# Designing a nanobody against a bacterial antibiotic biosynthesis monooxygenase

The site on this antibiotic biosynthesis monooxygenase from Pseudomonadota poses a problem of mixed chemistry. Its helices and strands present methionines, prolines and other nonpolar groups close to charged ones. A binder has to cover the greasy surface without leaving polar groups stripped of water and short of partners. None of the binders here has been made or assayed, so all structures and binding effects are predictions.

Target sequence: MTIGVVAKLKIKAGHEKEFETVFGELQAAVRANEPGTKQYDLFRSKTDPQTYVVMEQYADAAALDAHRKMPHMAATGPKLMPLLDGAPVIEASDKIS

Starting nanobody: EVQLVESGGGLVQPGGSLRLSCAASGRTFDINYMGWFRQAPGQEREFVALISTSSGITDYSDSAKGRFTISRDNAKNTVYLQMNSLKPEDTGVYFCAALIDWRFQPDYWGQGTQVTVSS

The predicted pose of the binder on its target:
Amino acid sequence: MTIGVVAKLKIKAGHEKEFETVFGELQAAVRANEPGTKQYDLFRSKTDPQTYVVMEQYADAAALDAHRKMPHMAATGPKLMPLLDGAPVIEASDKIS
Amino acid sequence: EVQLVESGGGLVQPGGSLRLSCAASGRTFDINYMGWFRQAPGQEREFVALISTSSGITDYSDSAKGRFTISRDNAKNTVYLQMNSLKPEDTGVYFCAALIDWRFQPDYWGQGTQVTVSS
């Protein structure tokens, strides 16, 4: 069962470009190394320029678990955490159709 | 499986200090972050502090910044929360948490330790 994840991230004012650069490196690593990750895309809110949405899809629960444990995830977290204004808002959902 | 055991809670007067400890045991090699959350009566758990187990980089809630310090003893899989300048609004149950991925909810929780700040 495909799993969709939506992560909403608010970035500290003035750190948007740094966030996009770090995220781009992560995205490249995900796409190169995670065959079970079917979507890993960054979107910027049309109403709040400090807010971003990551839209993710995983082939199954095992693919999501593998993504969370990847070395590039562990390496990137410490780079992203200081850029965030508050905790991410994340929801995982089953694909119905 | 990972077990988390908190200690160090108690009753303290406003302006006082407490040091919380959390020992992790079990299959801890996948744990990339440890941290603290708290829950006041009638409220949801709220983030307090987080530390990366590999890099030592920390993050704090706005209410914790400048008063609380998270630290880790890498050799013992133990994290500490030094809480200074305590206020009545810091009262609540403090939960140790362990995370594989900082973006998601904690994967493991401790039982909680009560912190009460009152005169």

Residues are numbered sequentially along each chain, not by an antibody scheme. At the start, the nanobody's CDR3 loop supplies most of the contacts. Its Trp102 lies against the target's Gly77, Leu80, Met81 and Leu84, while its Arg103 and Asp107 form salt bridges with the target's Glu56 and Arg68, respectively. CDR1 meets the target's Lys69, and CDR2 its Pro78 and Met81.

Each candidate is built from and compared with the parent, the best design up to that point. Mutations are always in the binder, and the residues they touch are the target's.

Candidate 1 has phenylalanine in place of Asn32 in CDR1 and lysine in place of Arg103 in CDR3. Asn32 only grazes Ala74, whereas Arg103 pairs with Glu56, hydrogen-bonds to His67 and rests on Met73 and Ile90. Bearing these mutations, the binder is predicted to bind less strongly, and the parent stays. No reliable pose emerges, so there are no new contacts to read, and neither mutation can be singled out.

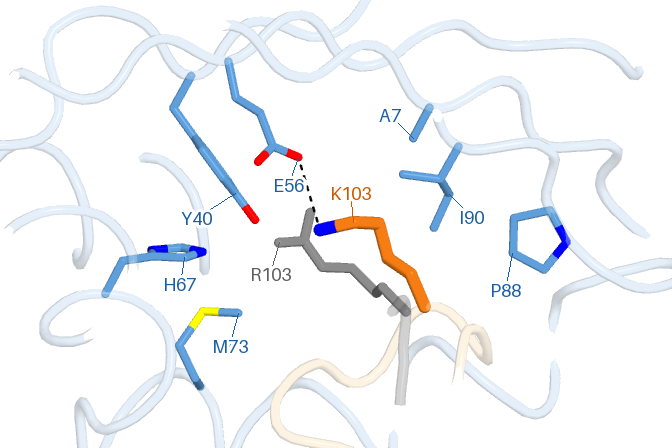
Lysine in place of Arg103 near the target's Glu56, His67 and Met73, with the old side chain gray, the new one orange and target residues blue. Each close-up shows one of several predicted models, with close polar atoms joined by dashes; the text counts only contacts that most of the models share.

Candidate 2 has threonine in place of Ile57, a CDR2 residue lying against Pro78. The complex is likely no different in strength from the parent's, and the mutation is not kept. Thr57 touches both Pro78 and Pro82, while the binder's Arg103 leaves Met73. Threonine is branched like isoleucine and retains a methyl group, which may be all this contact needs.

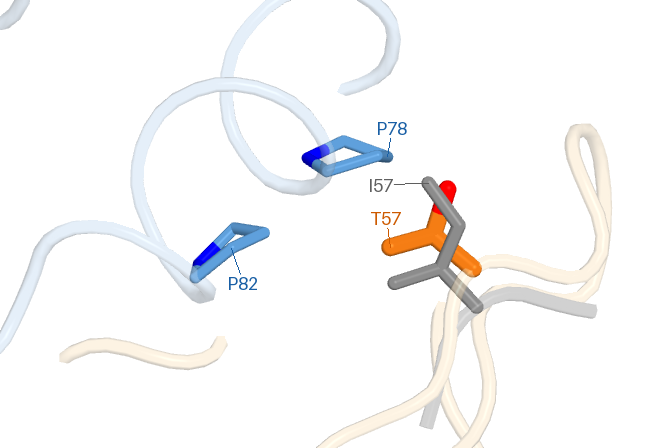
Threonine in place of Ile57, with the target's Pro78 and Pro82.

Candidate 3 again has threonine in place of Ile57, beside Pro78, and adds proline in place of Gln105, a CDR3 residue with no lasting target contact. The model estimates that the pair boosts binding, and this becomes the parent. Thr57 stays on Pro78, and Pro105 finds no steady partner. Since threonine alone was neutral, the gain points to proline, at least alongside Thr57. The contacts do not explain it, but proline restricts the backbone and may hold the loop in a suitable shape.

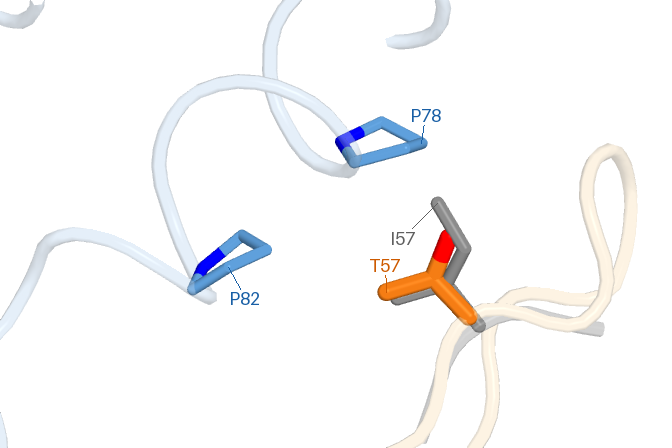
Threonine in place of Ile57, shown beside the target's Pro78 and Pro82.

Candidate 4 has isoleucine in place of Leu50 and phenylalanine in place of Asp59, both in CDR2, and glutamine in place of Ile100 in CDR3. Leu50 rests on Met81, Asp59 just brushes it, and Ile100 lies along Arg68 and Lys69. So altered, the binder is expected to bind with about the same strength, and the parent is retained. The pose shifts: Phe59 covers Gly77, Pro78 and Met81, Gln100 hydrogen-bonds to Arg68, and Ile50 loses touch with the target. The binder's Asp30 and Asn32 also lose contacts, so gains and losses may cancel.

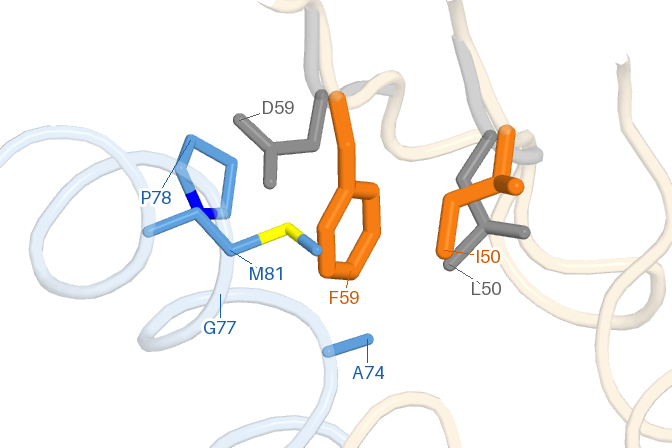
Phenylalanine in place of Asp59 and isoleucine in place of Leu50 near the target's Gly77, Pro78 and Met81, with the old binder laid onto the new pose.

Candidate 5 has alanine in place of Asp59, lysine in place of Arg103 and serine in place of Phe104. Asp59 skims Met81, Arg103 engages Glu56, His67, Met73 and Ile90, and Phe104 lies on Arg68 and Ile90. The complex is likely much tighter than with the parent, and all three mutations are carried forward. Lys103 keeps the Glu56 salt bridge but now reaches Ala7, Leu9 and Val54 on the target's strands. Ala59 settles on Pro78 and Pro82, Ser104 touches Ile90, and CDR1 gains hydrogen bonds to Lys69. Smaller side chains may let the binder seat more deeply, though this candidate cannot apportion the credit.

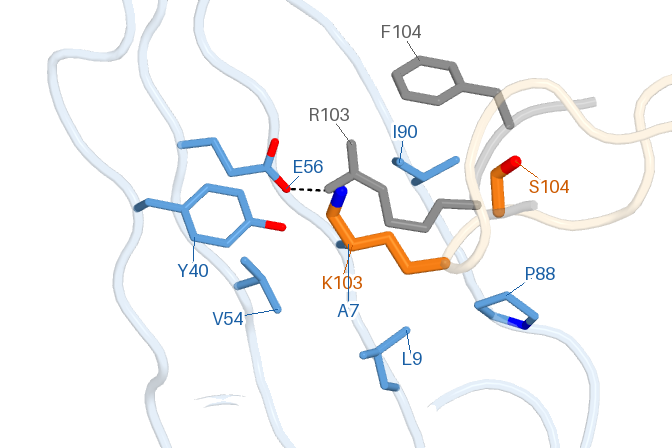
Lysine in place of Arg103 and serine in place of Phe104, with the target's Ala7, Leu9, Val54, Glu56 and Ile90.

Candidate 6 has leucine in place of Tyr33 in CDR1 and glutamate in place of Asp101 in CDR3. Tyr33 hydrogen-bonds to the Met73 backbone and leans on Pro78, while Asp101 only grazes Arg68, Met73 and Ile90. The model estimates that these mutations diminish binding, so they are dropped. Glu101 forms a salt bridge with Arg68, and Leu33 still reaches Pro78 but has no hydroxyl to offer the backbone. That loss, together with the CDR1 hydrogen bonds to Lys69, may outweigh the new ion pair.

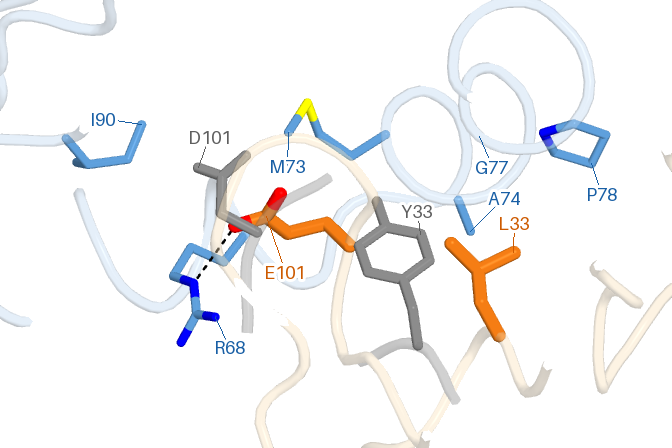
Leucine in place of Tyr33 and glutamate in place of Asp101, with the target's Arg68, Met73 and Pro78.

Candidate 7 has tyrosine in place of Lys103 and glutamate in place of Pro105. Lys103 contacts Ala7, Leu9, Val54 and Glu56, and Pro105 now rests on Pro88. With this pair, the binder is predicted to bind far less strongly, and the parent stands. Tyr103 hydrogen-bonds to Glu56 and His67 and lies on Met73 and Ile90, much as arginine did, while Glu105 makes no lasting contact. Losing either the reach toward Ala7 or the proline could be responsible.

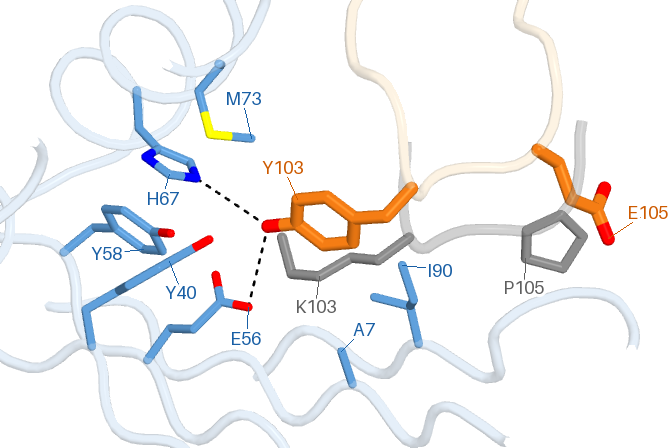
Tyrosine in place of Lys103 and glutamate in place of Pro105, with the target's Glu56, His67, Met73 and Ile90.

Candidate 8 has aspartate in place of Ser104, which touches Ile90. The complex is likely much looser than with the parent, and serine stays. Asp104 forms a salt bridge with Arg68, but the binder's Trp102 leaves Met73 and CDR1 loses its hydrogen bonds to Lys69. A carboxylate is costly to remove from water, and one next to nonpolar Ile90 may not repay that cost even when paired.

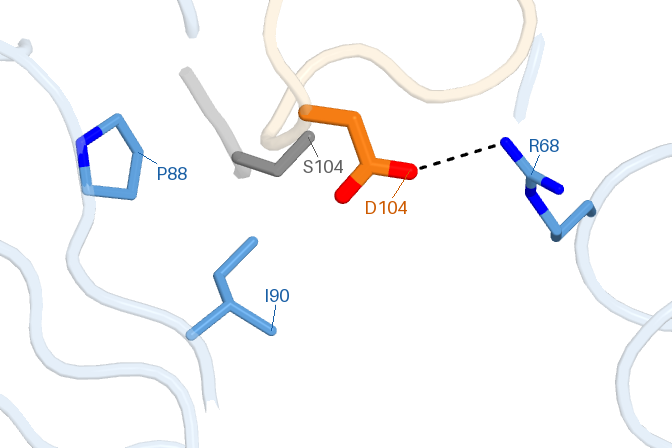
Aspartate in place of Ser104, with the target's Arg68, Pro88 and Ile90.

Candidate 9 has valine in place of Pro105, the residue against Pro88. The model estimates that this sharply diminishes binding, so proline stays. Val105 merely brushes Arg68, and the binder's Ser104 comes away from Ile90. Valine is nonpolar and similar in size, which suggests that proline's ring and backbone constraint matter more than its greasiness.

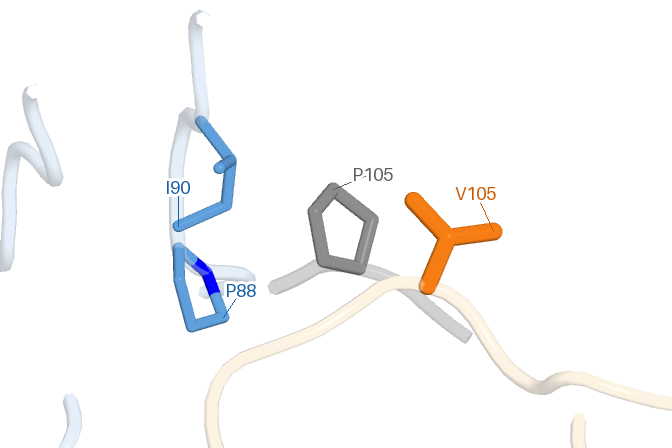
Valine in place of Pro105, with the target's Pro88 and Ile90.

Candidate 10 has phenylalanine in place of Leu50, glutamate in place of Ile100 and valine in place of Lys103. Leu50 covers Pro78 and Met81, Ile100 lies along Arg68, and Lys103 reaches Glu56 and the nonpolar strand residues. Bearing all three, the binder is predicted to bind much less strongly, leaving the parent unchanged. The model cannot place it with confidence. Valine is probably too short to reach where lysine does, but the other mutations may contribute.

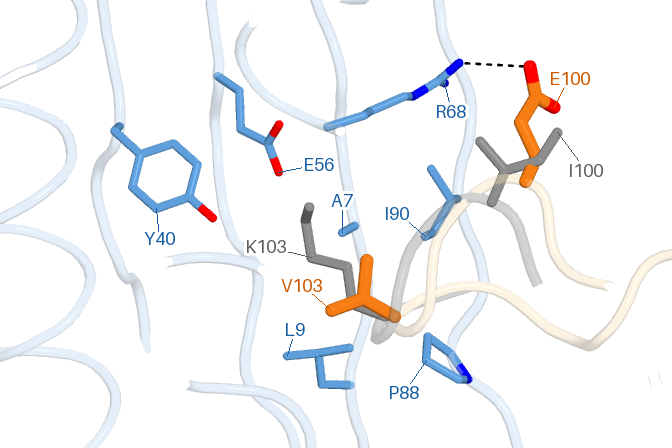
Valine in place of Lys103 and glutamate in place of Ile100, with the target's Ala7, Leu9, Glu56 and Arg68.

Candidate 11 has glutamate in place of each of Asp30, Tyr33 and Ser54. Asp30 sits near the like-charged Asp65, Tyr33 holds the Met73 backbone and Pro78, and Ser54 in CDR2 skims Ala74. The complex is likely far looser than with the parent, and none of the three is kept. Glu30 barely reaches Lys69, Glu33 only grazes the stretch from Met73 to Pro78, and Glu54 has no steady partner. That largely nonpolar stretch probably offers a carboxylate little, and a charged glutamate cannot donate tyrosine's hydrogen bond.

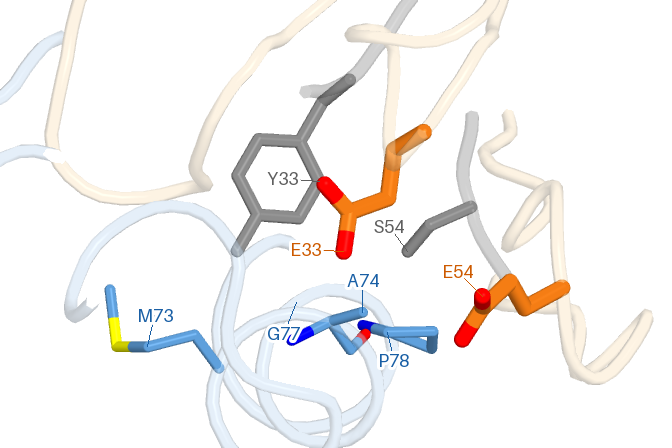
Glutamate in place of Tyr33 and of Ser54, with the target's Met73, Ala74, Gly77 and Pro78.

Candidate 12 has methionine in place of Thr57, arginine in place of Trp102 and valine in place of Ser104. Thr57 touches Ala75 and Pro78, and Ser104 touches Ile90. Trp102 is by now enclosed by Leu9, Phe19, Phe23, Leu26, Met73, Gly77 and Leu80. The model estimates that the combination greatly diminishes binding, and the parent is kept. No dependable pose is found. Putting a charge into tryptophan's oily pocket is the likeliest cause, although that mutation is never tried alone.

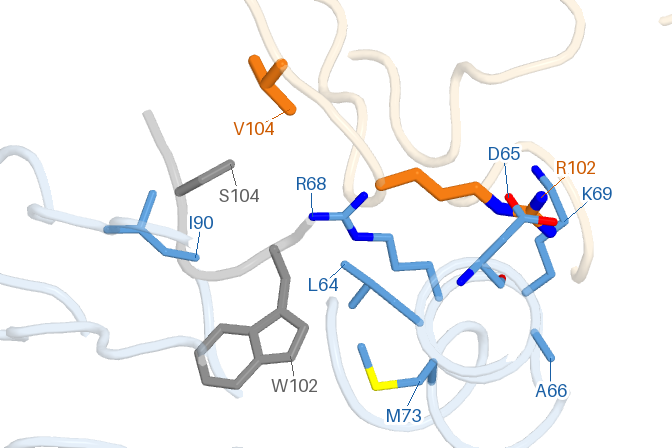
Arginine in place of Trp102 and valine in place of Ser104 near the target's Arg68, Met73 and Ile90, with the candidate laid onto the parent's pose.

Candidate 13 has aspartate in place of both Tyr33, which contacts Met73 and Pro78, and Ala59, which sits on Pro78 and Pro82. With these mutations, the binder is expected to bind far less strongly, and both are discarded. Its placement is uncertain. Each puts a negative charge near the target's prolines, which offer no compensating partner, so either could plausibly do harm.

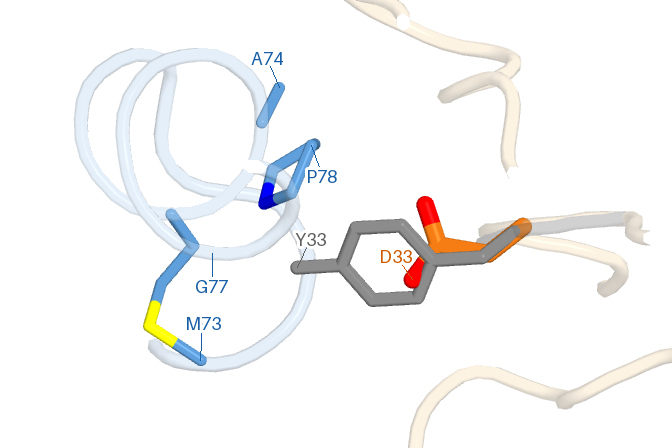
Aspartate in place of Tyr33 near the target's Met73, Ala74 and Pro78, with the candidate laid onto the parent's pose.

Candidate 14 has alanine in place of Ser52 in CDR2, valine in place of Ala59 and glutamate in place of Ser104. Ser52 touches Ala74, Ala59 the prolines at 78 and 82, and Ser104 Ile90. The complex is likely much looser than with the parent, which carries on. With no trustworthy pose, the contacts offer no explanation. Glu104 is a suspect, given how aspartate alone fared there.

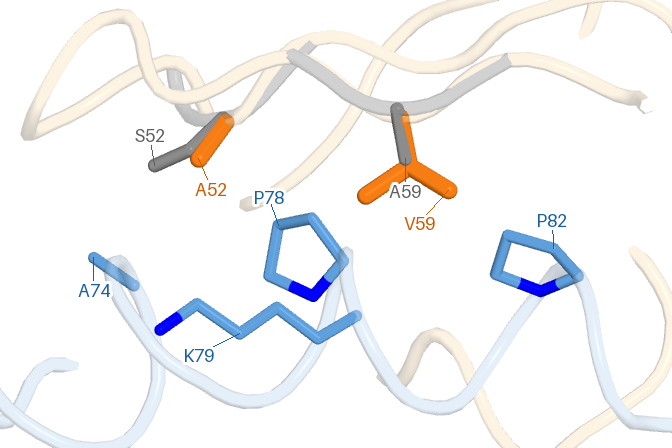
Valine in place of Ala59 and alanine in place of Ser52 near the target's Ala74, Pro78 and Pro82, with the candidate laid onto the parent's pose.

Candidate 15 has valine in place of Ser52, which lies against Ala74. The model estimates that this boosts binding, and the candidate becomes the parent. Val52 takes up a contact with Pro78, while the binder's Tyr33 leaves that proline and gains a hydrogen bond to the Ala74 backbone. Valine's methyl groups probably suit the proline ring, enough to offset the loss of CDR1's hydrogen bonds to Lys69.

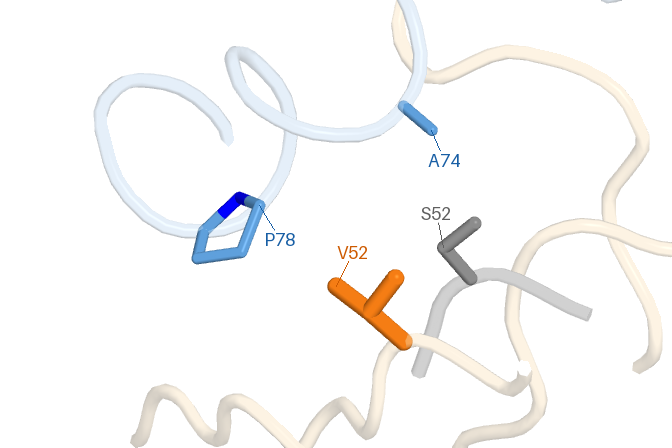
Valine in place of Ser52, with the target's Ala74 and Pro78.

Candidate 16 has glutamate in place of Lys103, which in this parent lies against Ala7, Leu9 and Tyr40 and pairs with Glu56. Bearing this mutation, the binder is predicted to bind with essentially unchanged strength, and lysine is retained. Glu103 still reaches Ala7 and hydrogen-bonds to Tyr40 and His67, despite sitting near the like-charged Glu56. The salt bridge therefore seems replaceable, provided a slender side chain fits the space and finds polar partners.

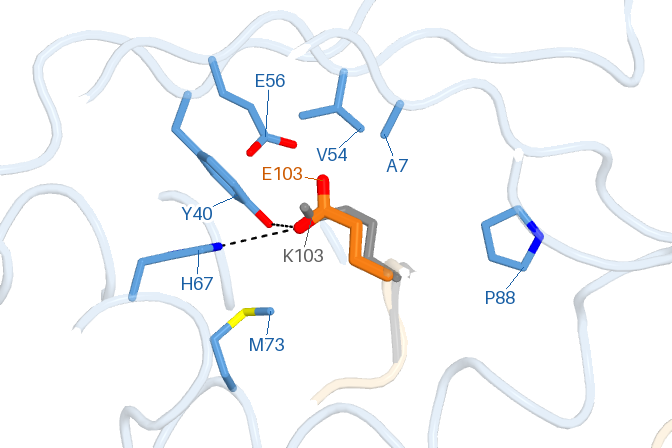
Glutamate in place of Lys103, with the target's Ala7, Tyr40, Glu56 and His67.

Candidate 17 has arginine in place of Lys103, restoring the starting residue where lysine meets Ala7, Leu9, Tyr40 and Glu56. The complex is likely looser than with the parent, so lysine remains. Arg103 keeps the salt bridge but lies on Met73 and Ile90 instead, and the binder's Trp102 loses Leu26. The broad guanidinium group may not fit where lysine and glutamate do. This single mutation also supports lysine's share in the gain of candidate 5.

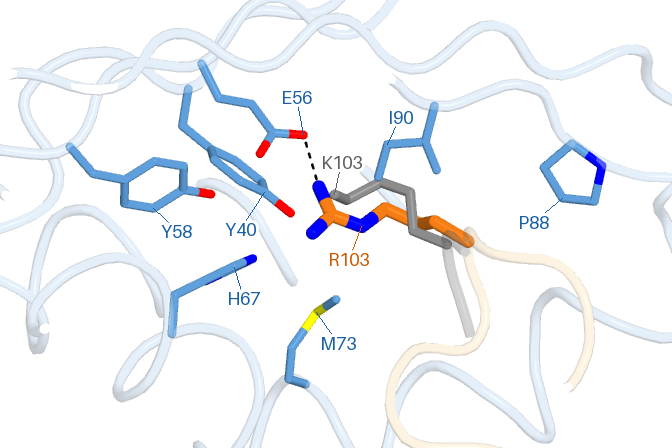
Arginine in place of Lys103, with the target's Tyr40, Glu56, Met73 and Ile90.

Candidate 18 has threonine in place of Ile100, which lies along Arg68. The model estimates that this leaves binding about unchanged, and the parent stands. Thr100 only grazes Arg68, and the binder's Asp101 loses its salt bridge to that residue, while Trp102 gains Phe19 and Phe23. These changes may balance, suggesting some latitude at position 100.

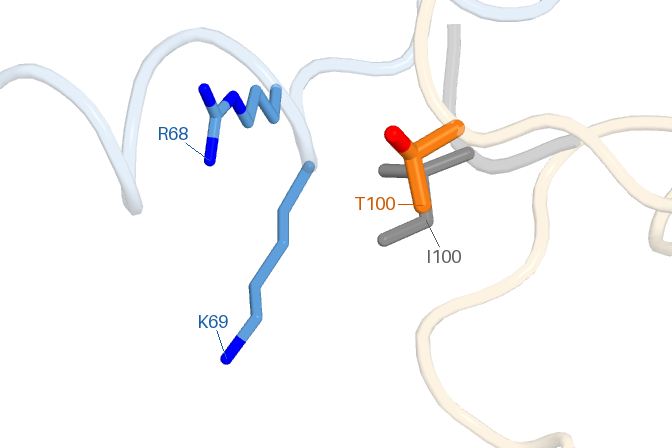
Threonine in place of Ile100, with the target's Arg68 and Lys69.

The best design overall is candidate 15, which differs from the start by Val52, Thr57, Ala59, Lys103, Ser104 and Pro105. It is predicted to bind far more strongly than the starting nanobody, with a confidently modelled interface.

Final nanobody: EVQLVESGGGLVQPGGSLRLSCAASGRTFDINYMGWFRQAPGQEREFVALIVTSSGTTAYSDSAKGRFTISRDNAKNTVYLQMNSLKPEDTGVYFCAALIDWKSPPDYWGQGTQVTVSS

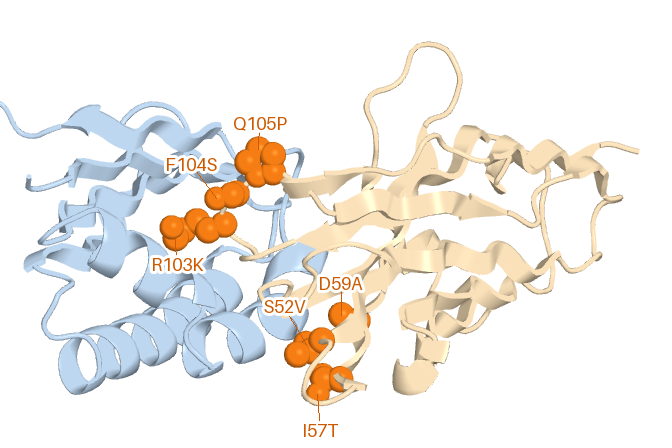
The whole final complex, with the target pale blue, the binder pale orange and the side chains that differ from the start as orange spheres.

The predictions favor a binder anchored by CDR3. Trp102 fills a nonpolar pocket that includes the target's Leu9, Leu26, Met73 and Leu80. Position 103 suits a slender side chain with a polar tip that reaches the target's Ala7 and Tyr40, with lysine and glutamate faring alike. Small, neutral serine is favored at 104 and proline at 105, while Asp101 and Asp107 pair with the target's Arg68. Along the target's helical surface from Met73 to Pro82, the predictions favor Tyr33 for backbone hydrogen bonds and an uncharged cover of Phe47, Leu50, Val52, Thr57 and Ala59.

They disfavor an acid at 104, the loss of Pro105 and a broad side chain such as arginine at 103. Replacing Tyr33 or Trp102, or adding charge against the target's prolines, also looks unfavorable, though that evidence comes only from combined mutations. Throughout, the model appears to reward close fit on this site more than an extra salt bridge.